A phenylalanine on a loop of the target, reached by the first and third helices of the starting binder, is the landmark of this site. The target is an antibiotic biosynthesis monooxygenase from a Chloroflexota bacterium, and the binder is a 70-residue helical minibinder. Every structure and binding outcome here comes from computation, not from experiment.

Target sequence: MIVVINRIPVKPDFAQRIEQGFAKNAPGLKGMTGFQGFRLLRPAPSNPSSPPDKVEQPYIVYVAWDTEDDYQAYVKSDQFKESHSNMADLADAFSGPPSLEMYEVAQEVDAPSADIPKPDGPQADNRRQT

Starting binder: SEEEEKEFFLKLLKEISKLVKENPGISLEELVEFGRKKYKEEFGDADDEEVREFVNELKQFLLFFFMANQ

This is the structural model for those sequences.
């Protein structure tokens, strides 16, 4: 399994537009062979005492694939041929160039699942109300 | 150099945006080729590996940009 990390510096005024676009379109990755997950990471202050307007970290687009060949097949796909005029409006959304990194998953530990036998059912409601 | 590449990329994005507006049927390959040529013009001393890395990053960015902008 591999992970492709794309760090995208986004101007604060465009944060909502970027998140809405990915929310609409990222589910289309489910049709791609070898797709293993998508995450859009929003920058957060590294120090809770820091002013919110001082967050300078990029957005991170995290996509996992079974193999590098599956990623390369996605990169070669014709998905961009259905281009949309809104692309021009988002060119101003970026405050710098993206950076791309590829990683192999060396180790993985399963996260707890809501479907794993938990006797407590809708416990999240009680835990989140306090 | 990093600052020069940052300014180049932001300028390139505006040029690509204009191309897409003027040519709605333009392909990903055409945009990537445009970007490759502009990169070689700006950074004439870049070796083949540097050009290949730029092209791959540009292609991946355009694919995600398409996903965000649909």
């Amino acid at each position: 399994m591999i992970v492709v990390i794309n760090r995208i510096p986004v101007k604060p005024d465009f944060a909502q537009r970027i998140e809405q676009g990915f929310a609409k379109n990222a589910p289309g990755l489910k049709g791609m062979t070898g797709f293993q997950g998508f995450r859009l990471l929003r920058p957060a202050p590294s120090n809770p005492s820091s002013p919110p307007d001082k967050v300078e970290q990029p957005y991170i687009v995290y996509v996992a694939w079974d193999t590098e060949d599956d990623y390369q097949a996605y990169v070669k796909s014709d998905q961009f041929k259905e281009s949309h005029s809104n692309m021009a409006d988002l060119a101003d959304a970026f405050s710098g160039p993206p950076s791309l990194e590829m990683y192999e998953v060396a180790q993985e530990v399963d996260a707890p699942s809501a479907d794993i036998p938990k006797p407590d059912g809708p416990q999240a409601d009680n835990r989140r109300q306090t | 150099s990093e600052e020069e590449e940052k300014e180049f990329f932001l300028k390139l994005l505006k040029e690509i945006s204009k191309l897409v507006k003027e040519n709605p049927g333009i392909s990903l390959e055409e945009l990537v080729e445009f970007g490759r040529k502009k990169y070689k013009e700006e950074f004439g001393d870049a070796d083949d590996e540097e050009v290949r890395e730029f092209v791959n990053e540009l292609k991946q960015f355009l694919l995600f940009f398409f996903m965000a902008n649909q």

That phenylalanine is the target's F94. The binder's helix 1 runs along the F94 to P98 loop and past A88, helix 2 meets the target's F80, and helix 3 lies across target residues including F22, V61, M87 and L100. Mutated positions always belong to the binder, and the residues they touch belong to the target.

The first step is E57->Q + F64->D + F66->H, all in helix 3. E57 grazes P98, F64 rests on F22 and V61, and F66 lies against F80 and H84. The binder bearing these mutations is predicted to far outperform the starting design, and all three are carried forward. D64 hydrogen-bonds to the target's strand residue N6 while touching I8, F22 and V61. H66 keeps F80, Q57 remains marginal, and the binder's M67 gains F22 and N25. Giving N6 a polar partner may help seat the helix, but no mutation can be credited alone.

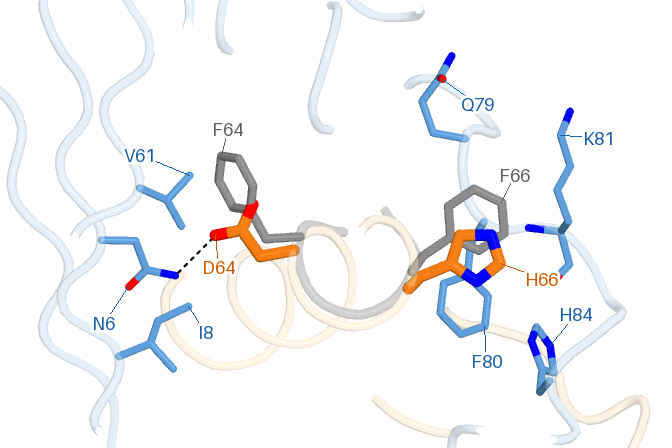
F66->H and F64->D near the target's N6, V61, F80 and H84, with old side chains gray, new ones orange and target residues blue. Throughout, dashed lines are the polar contacts of just the one model drawn; only those that persist from model to model count as bonds in the text.

Next comes L13->F + I26->D + L28->Y. L13 in helix 1 touches A91 and F94, I26 in a loop brushes F80, and L28 in helix 2 sits against F80. If these mutations were made, binding would probably be severely compromised, so they are dropped. D26 hydrogen-bonds to H84, and Y28 adds H84, M87 and a hydrogen bond to N86. However, F13 shifts to L90 and P98, and the binder's L31 and H66 both lose F80. The larger rings may displace existing packing.

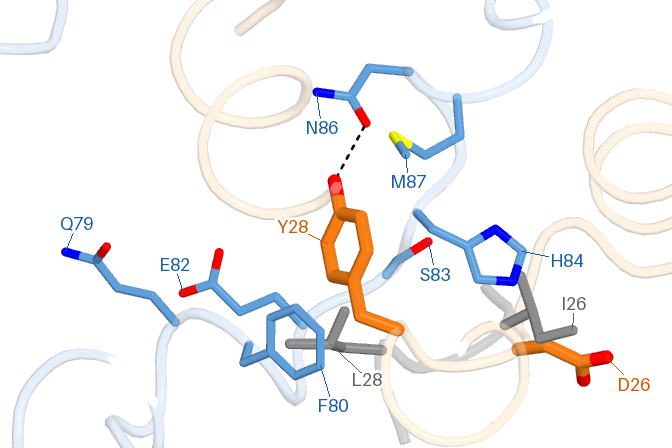
L28->Y and I26->D beside the target's F80, H84, N86 and M87.

L10->N replaces a helix 1 leucine that lies on S95. This binder is expected to match the best design so far, and L10 stays. The asparagine only skims G96, suggesting that the leucine's contact contributes little.

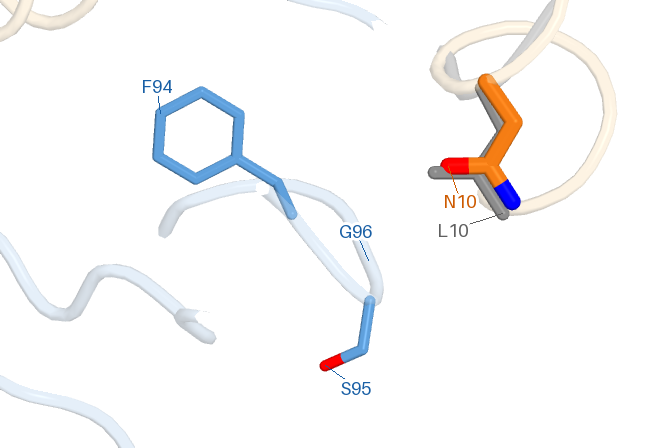
L10->N beside the target's F94, S95 and G96.

L63->I alters a helix 3 residue that touches V75 and Q79. If it is introduced, binding is predicted to improve, and the mutation is kept. Isoleucine has the same partners, while the binder's L31 loses F80, so the contacts do not explain the gain. A side chain that branches closer to the backbone may simply fit better against V75.

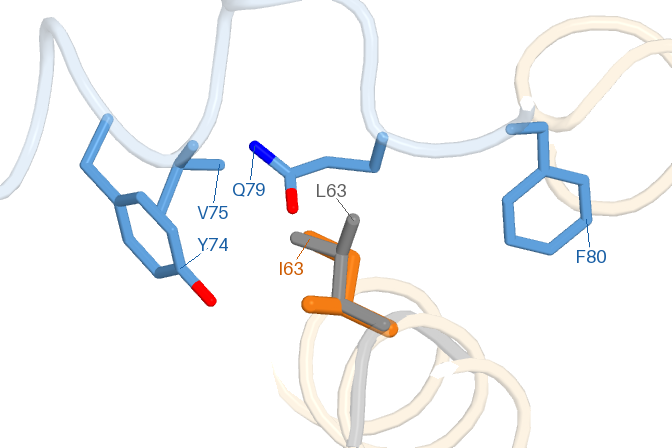
L63->I among the target's Y74, V75, Q79 and F80.

F9->K changes the helix 1 ring that covers G96, P97 and P98. The binder bearing it falls far below the best design so far in predicted binding, and F9 stays. Lysine reaches only P97, and the binder's L13 comes off F94, although a few contacts appear elsewhere. Aromatic rings stack well on prolines, and a flexible, charged chain is probably a poor substitute for that flat face.

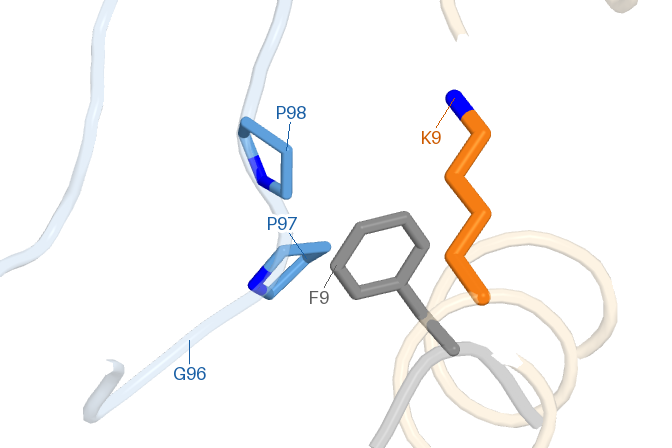
F9->K against the target's G96, P97 and P98.

K14->R exchanges a helix 1 lysine, currently touching A91, for another positive residue. If it were made, binding would probably be about the same, and it is not adopted. Arginine finds no stable partner, and the binder's L31 regains F80. The contact with A91 appears dispensable.

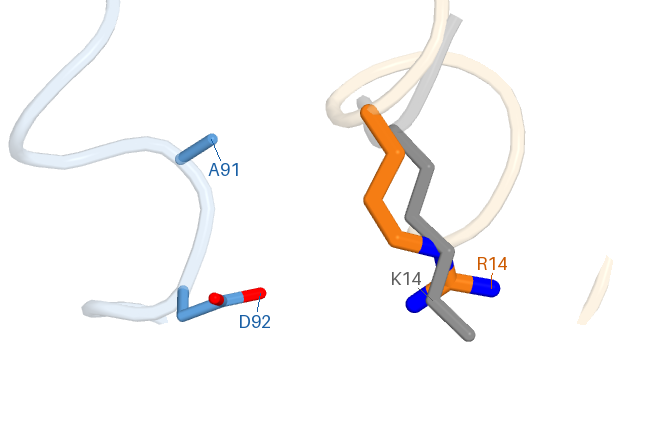
K14->R near the target's A91 and D92.

The next step is Q57->L + L62->P + Q70->K. In helix 3, Q57 grazes P98, S99 and L100, and L62 rests on M87; the terminal Q70 lightly touches K24, N25 and N86. This binder is computed to perform far worse than the best design so far and is discarded. It cannot be placed reliably on the target, so there are no new contacts to interpret. Proline is the natural suspect, since it lacks the backbone NH needed in mid-helix, but it is not tested alone.

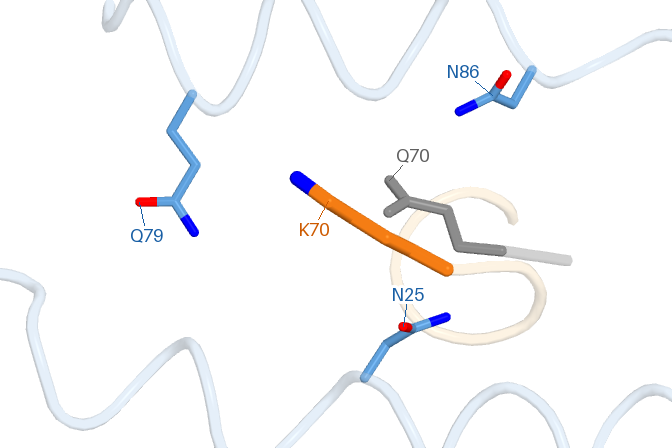
Q70->K with the target's N25, Q79 and N86.

F9->L + I26->V + N69->E touches three regions. F9 covers G96 to P98, the backbone of I26 hydrogen-bonds to H84, and N69 in helix 3 lies against N86 with a backbone hydrogen bond to it. If these are introduced, binding is predicted to weaken greatly, and none is kept. L9 holds only P98, V26 merely brushes S83, and E69 touches N86 without the hydrogen bond. Reduced cover of the prolines echoes the lysine result, though the other mutations may share the cost.

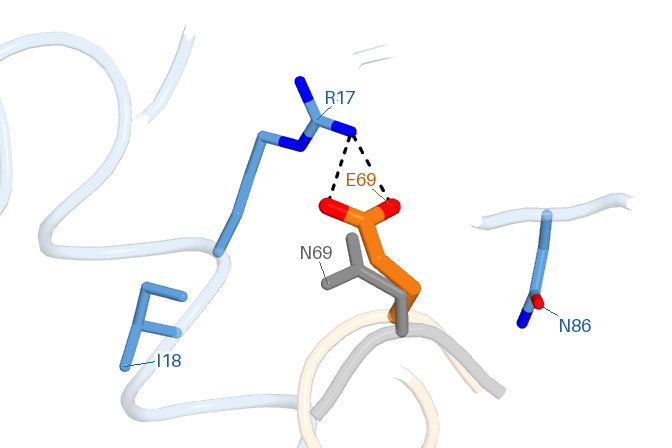
N69->E near the target's R17, I18 and N86.

L62->M varies the helix 3 leucine that rests on M87. The binder bearing it is predicted to underperform the best design so far, so L62 remains. Methionine still touches M87, while the binder's D64 trades F22 for I8 and its N69 gains a hydrogen bond to R17. These shifts offer no clear explanation, though the more compact leucine may support the helix's position better.

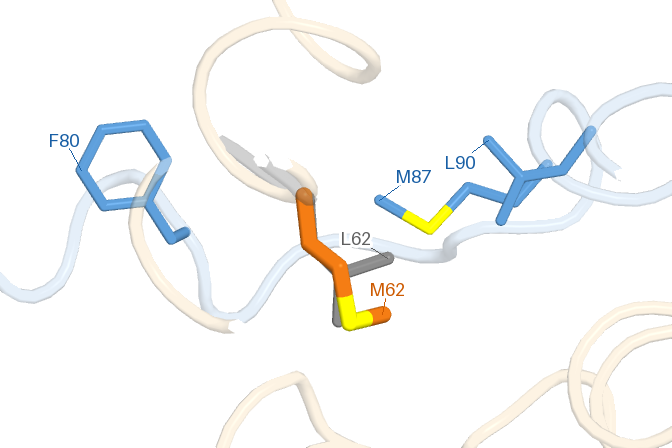
L62->M near the target's F80, M87 and L90.

L13->W + N56->Q + A68->L enlarges three side chains. L13 touches L90 and F94, while in helix 3 N56 grazes L100 and A68 meets I18 and F22. If these were made, binding would probably suffer, and they are set aside. W13 spreads over M87, A91 and F94 and hydrogen-bonds to the L90 backbone, L68 adds G21, and Q56 stays marginal. The binder's K14 gains a salt bridge to D92, but its V20 loses H84 and its D64 loses V61. The added bulk may disturb how the helices sit.

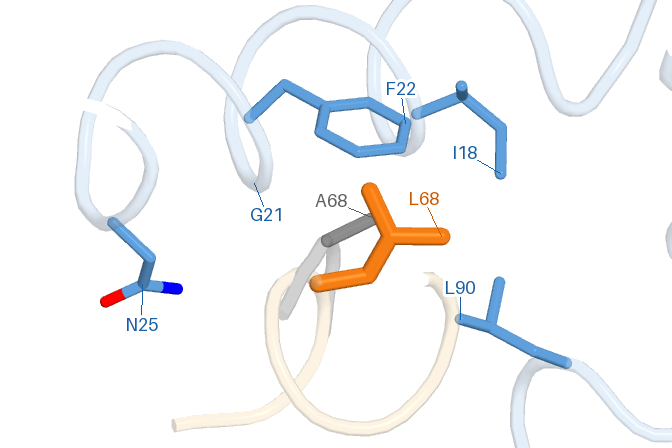
A68->L against the target's I18, G21, F22 and L90.

N69->A trims the asparagine that lies against N86 and hydrogen-bonds to it through the backbone. This binder is expected to outperform the best design so far, and the mutation is carried forward. The hydrogen bond goes, but alanine touches M87 and L90 as well as N86. The binder's L31, D64 and F65 pick up F80, I8 and A91, respectively. A small, helix-favoring residue probably lets the end of helix 3 settle against this largely nonpolar patch.

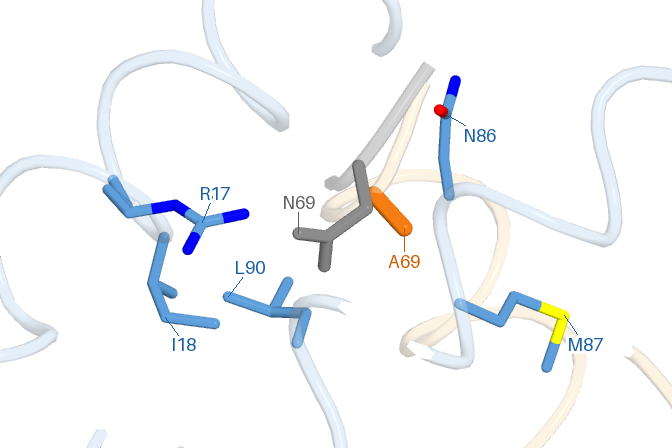
N69->A beside the target's N86, M87 and L90.

A68->I enlarges the neighboring alanine, which now touches F22. If it is introduced, predicted binding stays about the same, and A68 is retained. Isoleucine adds I18 and F94, and the binder's L13 gains A91, but its A69 loses L90. There seems to be room here, with no net reward for filling it.

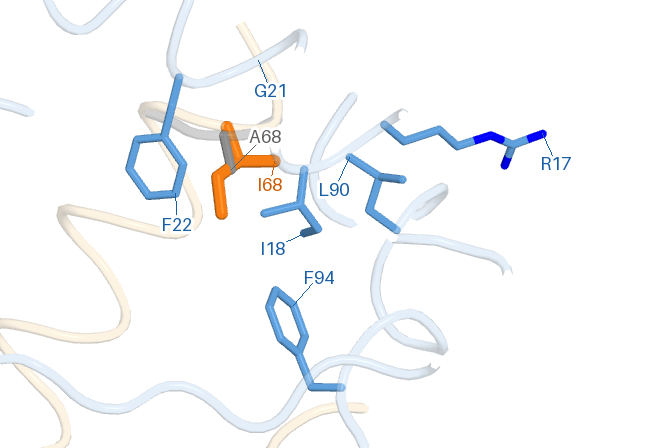
A68->I among the target's I18, F22, L90 and F94.

Q60->H replaces a helix 3 glutamine that touches N6 and L100 and hydrogen-bonds to Y71. The binder bearing it is predicted to perform like the best design so far, so Q60 stays. Histidine preserves those interactions and also leans on Y71, while the binder's D64, F65 and A69 each give up a contact and its A68 gains I18. Either polar side chain appears able to partner the tyrosine's hydroxyl.

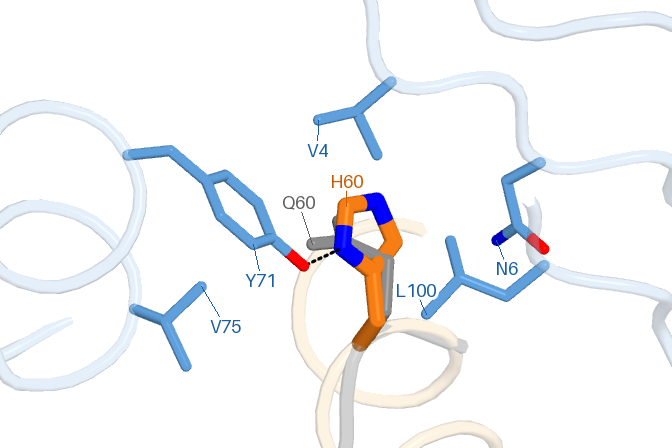
Q60->H near the target's N6, Y71 and L100.

S17->A removes the hydroxyl from a helix 1 serine lying on A88. If it were made, binding would probably be unaffected, and it is not taken up. Alanine keeps the same contact, so the hydroxyl seems unnecessary.

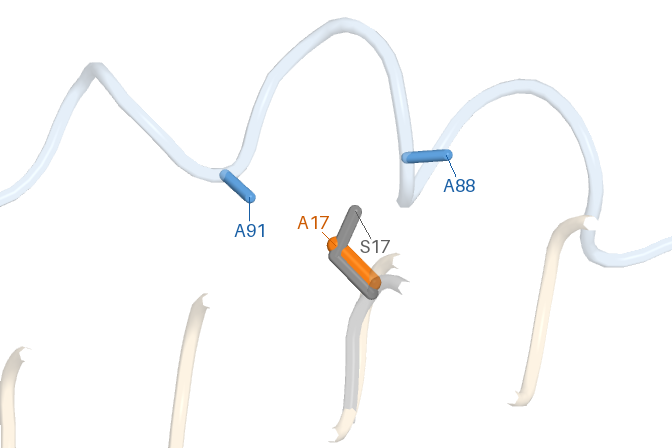
S17->A beside the target's A88 and A91.

V20->I + Q60->H + Q70->N comes next. V20 in helix 1 touches H84, Q60 sits by N6, Y71 and L100, and Q70 hydrogen-bonds to the S83 backbone. This binder is computed to match the best design so far, which is left unchanged. I20 extends to M87 and A88, H60 keeps the bond to Y71, and N70 holds S83 while adding a backbone hydrogen bond to K24. The binder's D64 loses I8. The additions may be too minor to matter, or gains and losses may cancel.

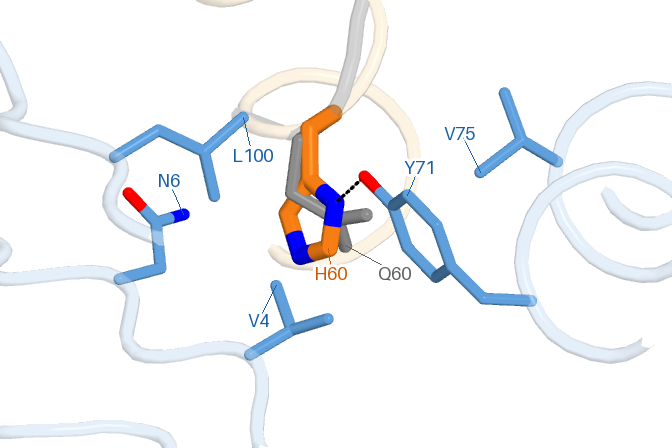
Q60->H, as part of the triple mutation, near the target's N6, Y71 and L100.

Q70->N on its own shortens the terminal residue that bonds to the S83 backbone. If it is introduced, binding is expected to stay about the same, and Q70 is retained. Asparagine gives up S83 and instead hydrogen-bonds to K24 through its backbone. The chain end seems to accept either partner.

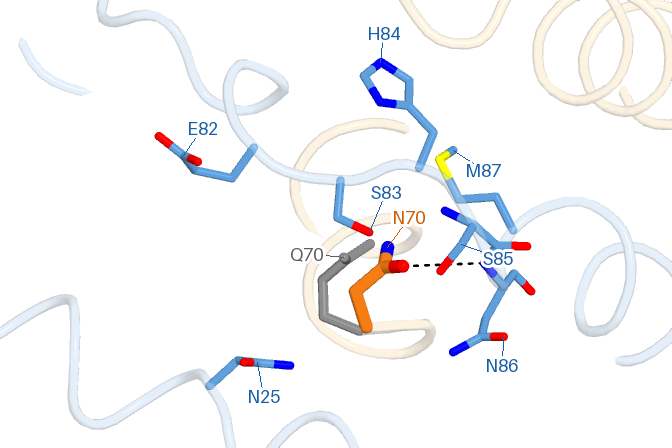
Q70->N near the target's N25, S83 and N86.

The best design overall carries E57->Q + L63->I + F64->D + F66->H + N69->A, all in helix 3. It is predicted to bind far better than the starting design, and its interface is modelled with confidence.

Final binder: SEEEEKEFFLKLLKEISKLVKENPGISLEELVEFGRKKYKEEFGDADDEEVREFVNQLKQFLIDFHMAAQ

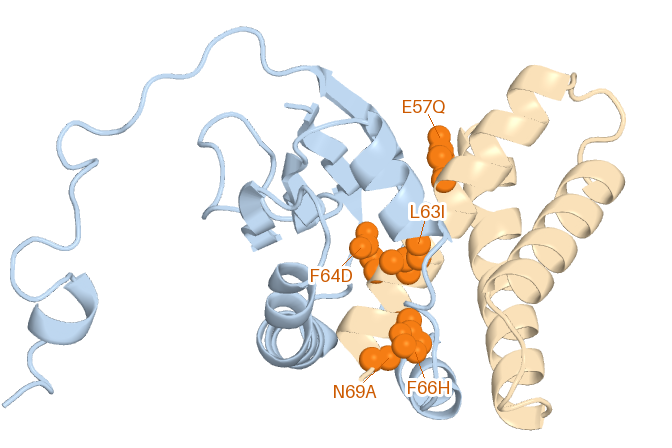
The whole final complex, with the target pale blue, the binder pale orange and side chains that differ from the start as orange spheres.

For this target, the predictions favor a helix 3 that combines nonpolar packing with a few polar partners. The binder's F61 and F65 cover the target's F94, and its M67 lies on F22, though these positions were never varied. Isoleucine is preferred to leucine at 63, against Y74 and V75; leucine to methionine at 62; and alanine to asparagine at 69, against N86, M87 and L90. Glutamine or histidine at 60 serves the target's Y71. D64 pairs with the target's N6, and H66 meets F80 and H84, but their support comes only as a group with Q57.

In helix 1, the predictions favor an aromatic ring at 9 over the target's G96 to P98, with leucine at 13 beside F94. Positions 10, 14, 17, 68 and 70 tolerate the single substitutions tried, without gain. Lysine at 9 is best avoided, and so, on evidence from combined mutations only, are proline within helix 3, large rings at 13, and changes at 26 and 28 that disturb packing near the target's H84 and F80. Extra contacts alone are a poor guide here, as both single mutations that improve predicted binding add no bulk.